Researcher: The target is a sliding clamp C-terminal domain-containing protein, with this sequence: MKISEETRSILKNFATINSGIKVGAGNQLQTISNMKNILATANVPETFSQEFSIYNLVEFLGAVSLLDNPDFNFNDNSLSISDTDTSMTYFYASEGMVTSPDKMITMPDAEIKIDLSSTLLNELQKAASVLGVNDLQLVSDGTNIKLVVTDKKNTTSNTFSRIVGEGNGVSFTMNFKIENLKILDGNYEVFVSSKGISNFKNKDVDLEYFIALEPDSKYNV

The starting design is a 67-residue minibinder: MKKKPLLVDVEDVVFAREDDDGNGDVFLEDGKIVKMPPIPEEEYDKMTKEELQEKLKEQIEEGKKEQ

Predicted complex (target, then binder):
């Protein structure tokens, strides 16, 4: 079978969430961080004929990149990967060596919905890097919703903010760590629940993430 | 008391969060949310993997009763 560049990009992103992956039969890819605070799921164009596990996904993708548009053939214990002149044998990991999601997450009702464009996502990440800060806050005074890049524990922190929506009359501060925004570059609808879960749905790719809020988040009703 | 609970193979837990001090929540497959206090470092360091998993299961069962 062939594995598309879109699917390889998703796998490369998932490698930032967990170093390994368990792939089930079918067209779904899933991963969960070892801390269980980041879960990702995607539906891809390929249909995998069997279950297999990869222990070091970065290494695997790096090895695949050595070949030109390779074919993938799934054997009992190994993957045969080949192009015209080059071949590679890559052995599966034992299933128990890789953490994977085995249960569906139940998303609580979300009180907050915003759009997060690729442009805004890149600006927020650049601002965090330039200012040397690690917090991303979704805040409202009841009138406006803003995304704020700051150091939330430093009262004199430099900040970067953008208005992203109209408020709902409720004041809130929903805290993320920038390092936990391990999402593929793109355009998202973002749903945030006061119960402590967020859901990032990609608008162009059948791909979504669940990211835990920091426990010091507040929703003042 | 900065030791984090290890979420090793606790079957009811589907999602979790934790702060830098080890305070957090676990999200269960039935939709319940259980608060998880940190395990003191000295207690954590004395536990086997099995003892830690049992401690975490006890905390979850106790939290379920409070809902």
């Amino acid at each position: 079978m062939k594995i598309s560049e879109e699917t390889r990009s998703i796998l490369k992103n998932f490698a930032t969430i967990n170093s390994g992956i368990k792939v089930g039969a079918g067209n779904q890819l899933q991963t969960i961080s070892n801390m269980k605070n980041i879960l990702a799921t995607a539906n891809v164009p390929e249909t995998f004929s069997q279950e297999f596990s990869i222990y070091n996904l970065v290494e695997f993708l790096g090895a695949v990149s050595l070949l030109d548009n390779p074919d993938f053939n799934f054997n009992d214990n190994s993957l045969s990967i080949s192009d015209t002149d080059t071949s590679m044998t890559y052995f599966y990991a034992s299933e128990g060596m890789v953490t994977s999601p085995d249960k569906m997450i139940t998303m609580p009702d979300a009180e907050i919905k915003i759009d997060l464009s690729s442009t805004l996502l890149n600006e927020l990440q650049k601002a965090a890097s330039v200012l040397g800060v690690n917090d991303l806050q979704l805040v409202s005074d009841g009138t406006n919703i803003k995304l704020v890049v700051t150091d939330k524990k430093n009262t004199t922190s430099n900040t970067f903010s953008r208005i992203v929506g109209e408020g709902n009359g409720v004041s809130f501060t929903m805290n993320f760590k920038i390092e936990n925004l391990k999402i593929l570059d793109g355009n998202y609808e973002v749903f945030v629940s006061s119960k402590g879960i967020s859901n990032f749905k990609n608008k162009d790719v059948d791909l979504e993430y669940f990211i835990a809020l920091e426990p010091d988040s507040k929703y003042n009703v | 008391m900065k030791k984090k609970p290890l979420l090793v193979d606790v079957e009811d837990v589907v999602f979790a969060r934790e702060d830098d001090d080890g305070n957090g929540d676990v999200f269960l497959e039935d939709g319940k949310i259980v608060k998880m206090p940190p395990i003191p470092e000295e207690e954590y360091d004395k536990m086997t993997k099995e003892e830690l998993q049992e401690k975490l299961k006890e905390q979850i069962e106790e939290g379920k009763k409070e809902q």

Where does it sit?

Modeller: On a patch of target strands and loops that includes Met35 to Leu39, Lys103, Ile105, Lys195 to Ile197, and Phe210 to Pro215. All the structures, and every verdict on whether binding rises, falls or holds, are computed rather than measured.

Researcher: Binder Glu18, in the first strand, grazes target Met35, Glu214 and Pro215, while Glu66, in the second helix, makes no lasting contact. Can the E18S, E66K mutant out-bind the starting design?

Modeller: Yes, it is predicted to, and it becomes the working design. Ser18 grazes the same residues, Lys66 stays unengaged, and binder Arg17 gains a hydrogen bond to the backbone of target Glu214. Removing a negative charge near Glu214 may ease repulsion, but neither change can take the credit alone.

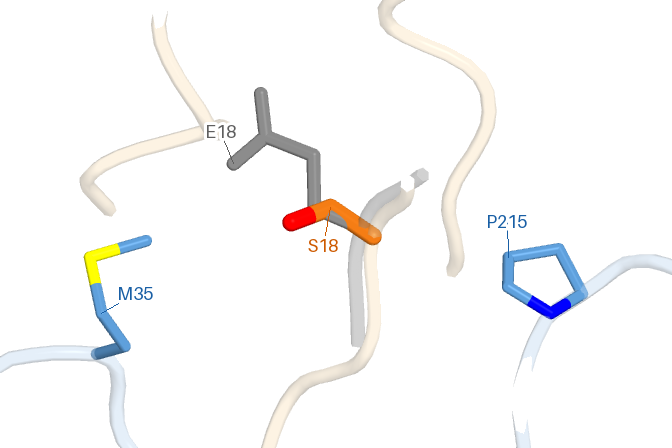
E18S is shown beside target Met35 and Pro215, with the old side chain gray, the new one orange and target residues blue. Dashes in these pictures mark polar contacts in a single prediction; only those that persist from model to model count as bonds in the text.

Researcher: In the working design, neither loop residue Lys4 nor third-strand Lys32 keeps hold of the target. Is K4R with K32T worth it?

Modeller: Not for binding; no real difference is expected, so the working design stands. Binder Val8 now rests against target Lys36, but neither new side chain engages the target, which may explain the tie.

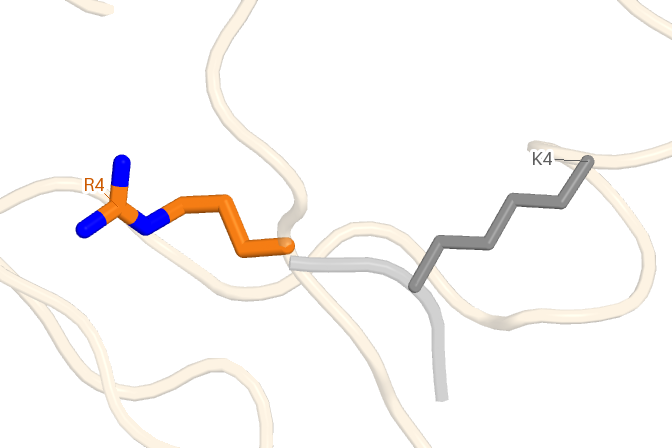
K4R is shown with the old binder laid onto the new pose and no target residue near enough to draw.

Researcher: Binder Pro40 lies in a loop without a regular target partner. Does P40L make the association less stable?

Modeller: No, the modelled association becomes more stable, and Leu40 is kept. It has no partner either, but binder Asp9 and Glu11 gain salt bridges to target Lys36 and Lys103 respectively, while Arg17 loses its bond to target Glu214. Replacing a rigid proline might let the binder settle differently, though the contacts don't establish why.

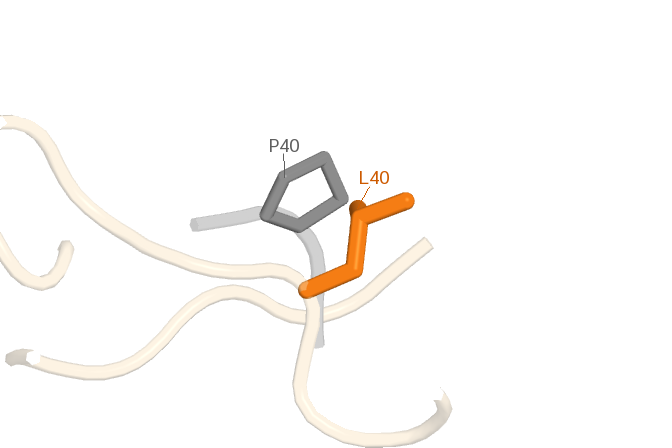
P40L is shown with no target residue close enough to draw.

Researcher: Binder Ser18 brushes target Met35, Glu214 and Pro215, and second-strand Asn23 also brushes Pro215. Would S18R with N23L help or hurt?

Modeller: Hurt, and badly, by prediction, so both are dropped. No reliable bound arrangement emerges. Crowding near Pro215 is plausible, but either change could be responsible.

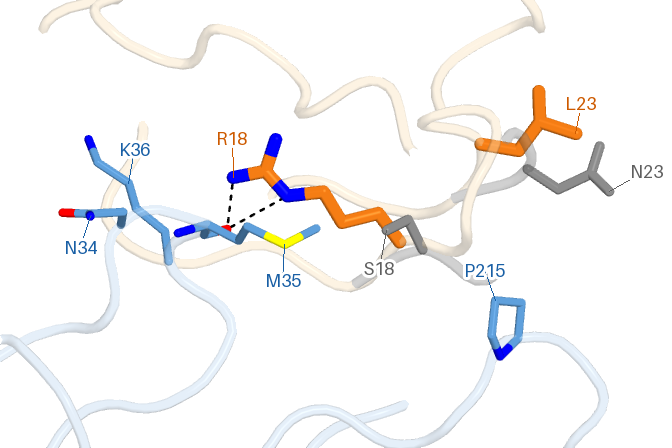
S18R and N23L are shown with target Asn34, Met35, Lys36 and Pro215.

Researcher: Binder Ser18 still skims that patch, and Lys66 has no stable contact. Can the S18E, K66E mutant, restoring both original residues, out-bind the working design?

Modeller: No, it is predicted to fall far short, so Ser18 and Lys66 stay. Glu18 skims the same patch, and binder Val13 gains a backbone hydrogen bond to target Lys36. However, the Asp9 and Glu11 salt bridges go, as does binder Leu7's packing on target Met35. This again fits repulsion near target Glu214, without isolating position 18.

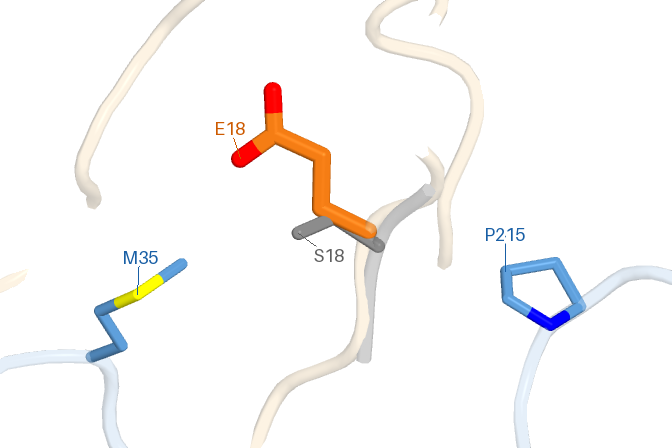
S18E is shown beside target Met35 and Pro215.

Researcher: The binder's Met36, in its third strand, has no persistent target contact. Is M36R worth making?

Modeller: Not for binding, which is expected to stay about the same, so Met36 remains. Binder Val13 gains a backbone hydrogen bond to target Lys36, but the arginine finds no partner, probably because it lies outside the interface.

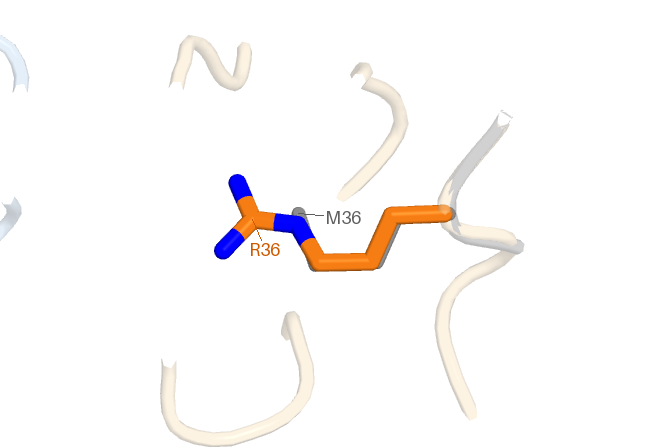
M36R is shown with no target residue within drawing range.

Researcher: On the same strand, binder Ile33 leans on target Lys195. Does I33E destabilize the complex?

Modeller: Yes, the computed association is much less stable, and Ile33 is retained. Glu33 hardly reaches Lys195. Binder Val13 gains its bond to target Lys36, but Glu11 loses its salt bridge and Arg17 its packing on target Gly196. A nearby lysine doesn't guarantee a salt bridge, and its hydrocarbon stem may be better served by a nonpolar neighbour.

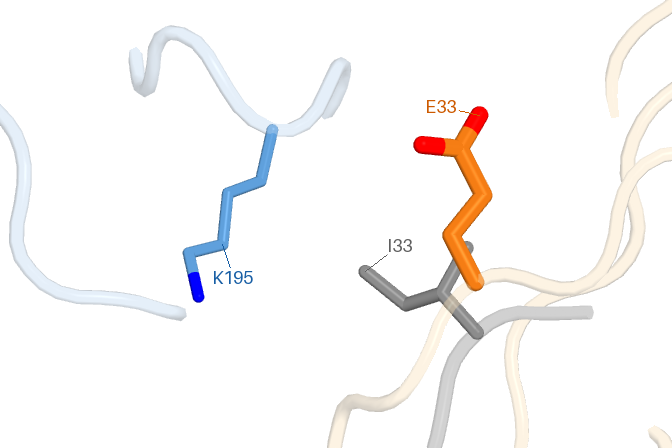
I33E is shown next to target Lys195.

Researcher: Binder Phe15, in the first strand, nestles among target Lys36, Asn37, Ile38, Leu39, Ile105, Ile197, Phe210, Ile211 and Ala212. Would F15Y help or hurt the interaction?

Modeller: Hurt, with a large predicted loss, so it isn't adopted. The mutant cannot be placed with confidence. Tyrosine adds only a hydroxyl, but this largely nonpolar pocket may offer it neither room nor a hydrogen-bond partner.

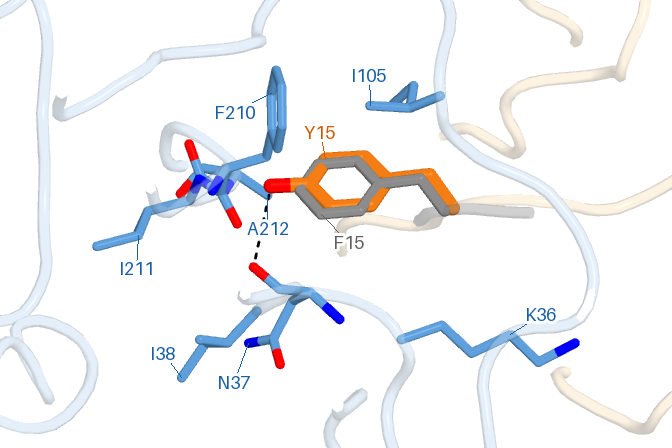
F15Y is shown among target residues including Asn37, Ile38, Ile105 and Phe210.

Researcher: Next along, binder Ala16 shares a backbone-to-backbone hydrogen bond with target Lys36. Can A16D beat the working design?

Modeller: No, its predicted binding falls far short, and Ala16 stays. There is no trustworthy pose to inspect. Aspartate is generally a poor strand former, and its charge may be costly where two backbones meet.

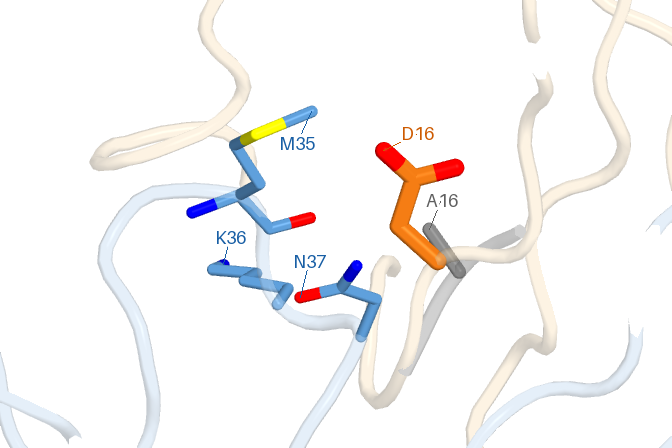
A16D is shown with target Met35, Lys36 and Asn37.

Researcher: Binder Val14, also in the first strand, sits against target Lys103 and Ile105. Is V14F worth it?

Modeller: Probably not; binding is predicted to fall sharply, so valine stays. Phe14 meets target Met104 and Ile105. Binder Val13, Asp21 and Phe27 gain contacts with target Lys36, Lys153 and Ala212 respectively. Yet Glu11's salt bridge breaks, and binder Leu7 and Phe15 part from target Met35 and Leu39. The larger ring may shift the binder into a poorer fit.

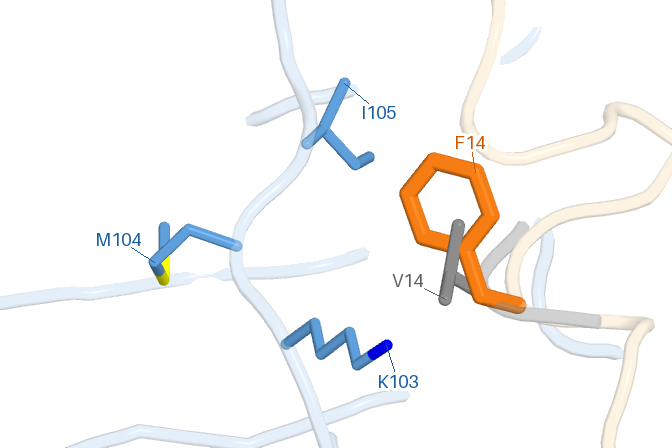
V14F is shown beside target Lys103, Met104 and Ile105.

Researcher: Binder Phe15 occupies its pocket, while Leu40 has no settled contact. Does F15L with L40P make the association less stable?

Modeller: Yes, far less stable in the prediction, and neither is kept. Leu15 retains only target Asn37, Ile38, Ile105 and Phe210. Binder Arg17 trades target Gly196 for Ala212 and the Leu213 backbone, and Glu11's salt bridge goes. An underfilled pocket seems likely, but L40P also undoes an earlier gain, so the blame can't be divided.

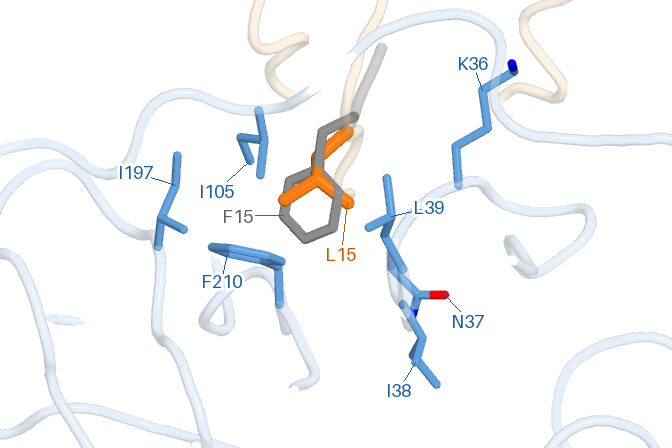
F15L is shown among target residues including Ile38, Leu39, Ile105 and Phe210.

Researcher: Would F15I alone, replacing the ring in that same pocket, help or hurt?

Modeller: Hurt; modelled binding is much weaker, so Phe15 remains. Ile15 reaches only target Leu39, Ile105, Ile197 and Phe210, while binder Arg17 and Glu11 respond as in the previous mutant. Being hydrophobic apparently isn't enough without the ring's size and flat shape.

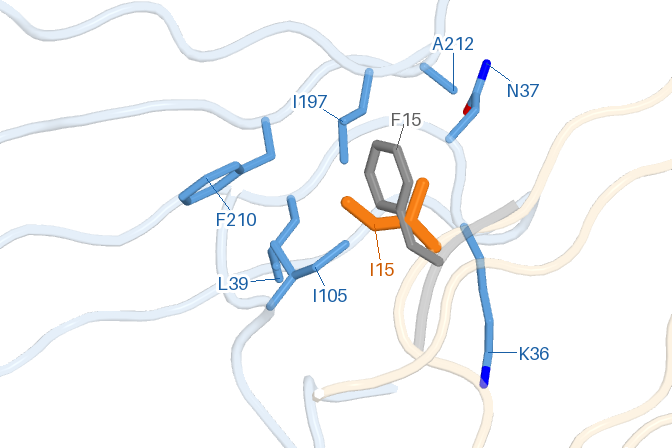
F15I is shown among target residues including Leu39, Ile105, Ile197 and Phe210.

Researcher: Can F15R, putting arginine where the ring meets target Ile38, Ile105 and their neighbours, out-bind the working design?

Modeller: No, it is predicted to do far worse and is set aside. Its placement is uncertain, but burying a charge among nonpolar side chains would probably be expensive.

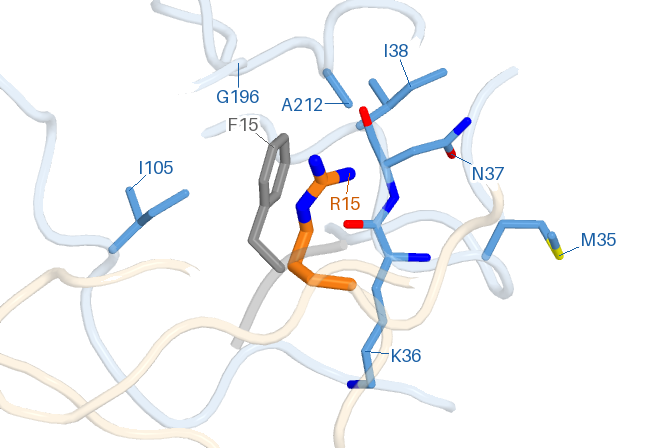
F15R is laid onto the earlier design's pose, with target residues including Lys36, Ile38, Ile105 and Ala212.

Researcher: Binder Asp9, in a loop, forms a salt bridge with target Lys36. Is D9E worthwhile?

Modeller: Probably, yes. A gain in binding is predicted, and Glu9 joins the working design. It makes the same salt bridge, so the contacts alone don't explain the gain. Its extra methylene may let the charges meet with less strain.

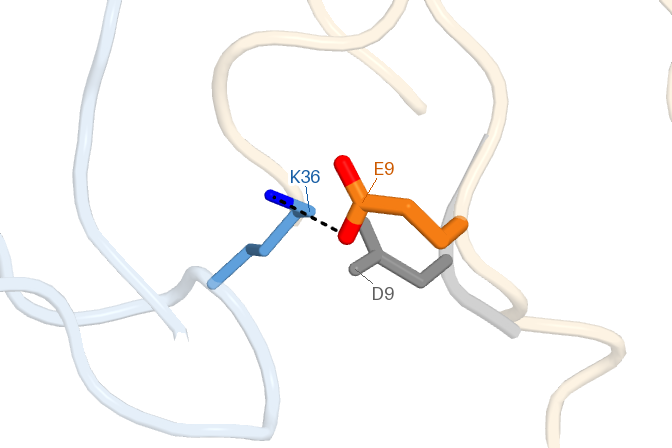
D9E is shown next to target Lys36.

Researcher: Binder Phe15 still lies against target Leu39, Phe210 and the rest of the pocket. Does F15Q loosen the association?

Modeller: Yes, a great deal according to the prediction, so it is rejected. No dependable pose appears. Glutamine is uncharged, but its amide probably loses favourable contact with water without replacing the ring's packing.

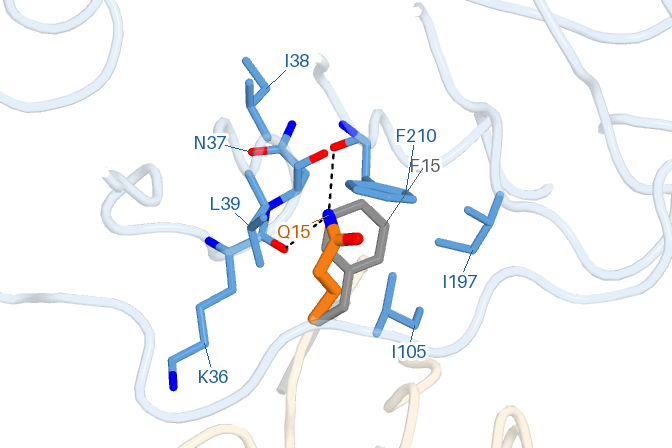
F15Q is shown among target residues including Leu39, Ile105, Ile197 and Phe210.

Researcher: Binder Val14 now rests on target Lys103, and second-strand Gly24 lightly touches target Pro215. Would V14W with G24L help or hurt?

Modeller: Hurt, severely in the model, and neither is carried forward. The binder has no convincing placement. Both changes add bulk, so crowding would fit the V14F result, though their separate effects are unknown.

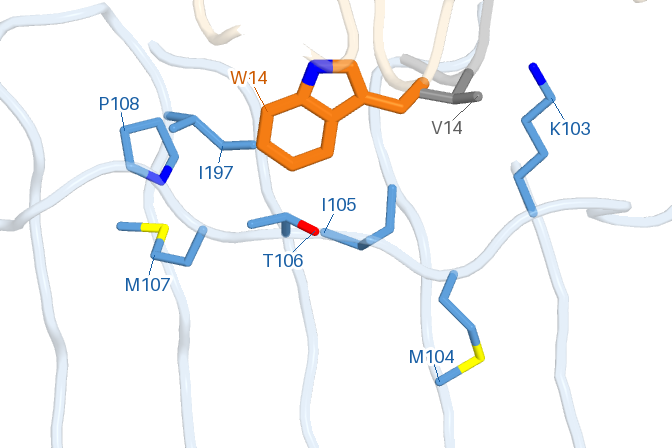
V14W is shown with target residues including Lys103, Met104, Ile105 and Ile197.

Researcher: Which design comes out best?

Modeller: The one carrying D9E, E18S, P40L and E66K, which has a confidently modelled interface and is predicted to bind far better than the start: MKKKPLLVEVEDVVFARSDDDGNGDVFLEDGKIVKMPPILEEEYDKMTKEELQEKLKEQIEEGKKKQ

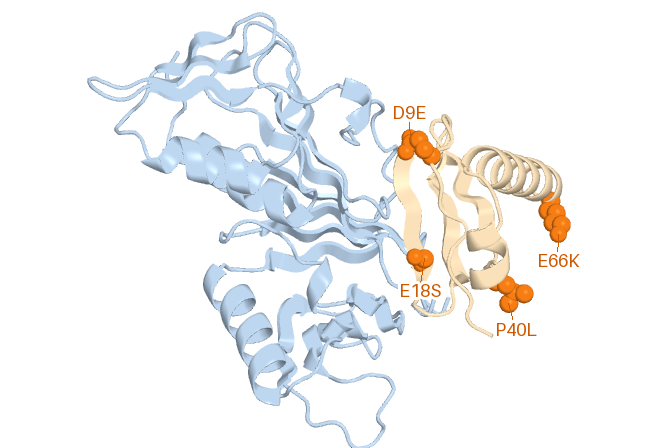
The whole final complex shows the target in pale blue and the binder in pale orange, with side chains that differ from the start as orange spheres.

Researcher: What does this target want from a binder?

Modeller: The predictions favor phenylalanine at binder position 15, filling the nonpolar pocket, flanked by compact Val14 and by Ala16, whose backbone pairs with target Lys36. They also favor glutamate at 9 for that lysine, and nonpolar Ile33 against target Lys195. Leu40 and the Ser18, Lys66 pair seem to help indirectly.

Binder Arg17 and Asp19 cover target Pro215, Phe27 covers target Gly196 and Ile197, and Glu29 pairs with target Lys103, although no mutant tests these positions.

The predictions disfavor smaller aliphatic, polar or charged replacements at 15, and even tyrosine. They also argue against acidic residues at 16 or 33 and a large ring at 14. Added bulk near target Pro215 looks risky too, though that evidence comes only from paired changes.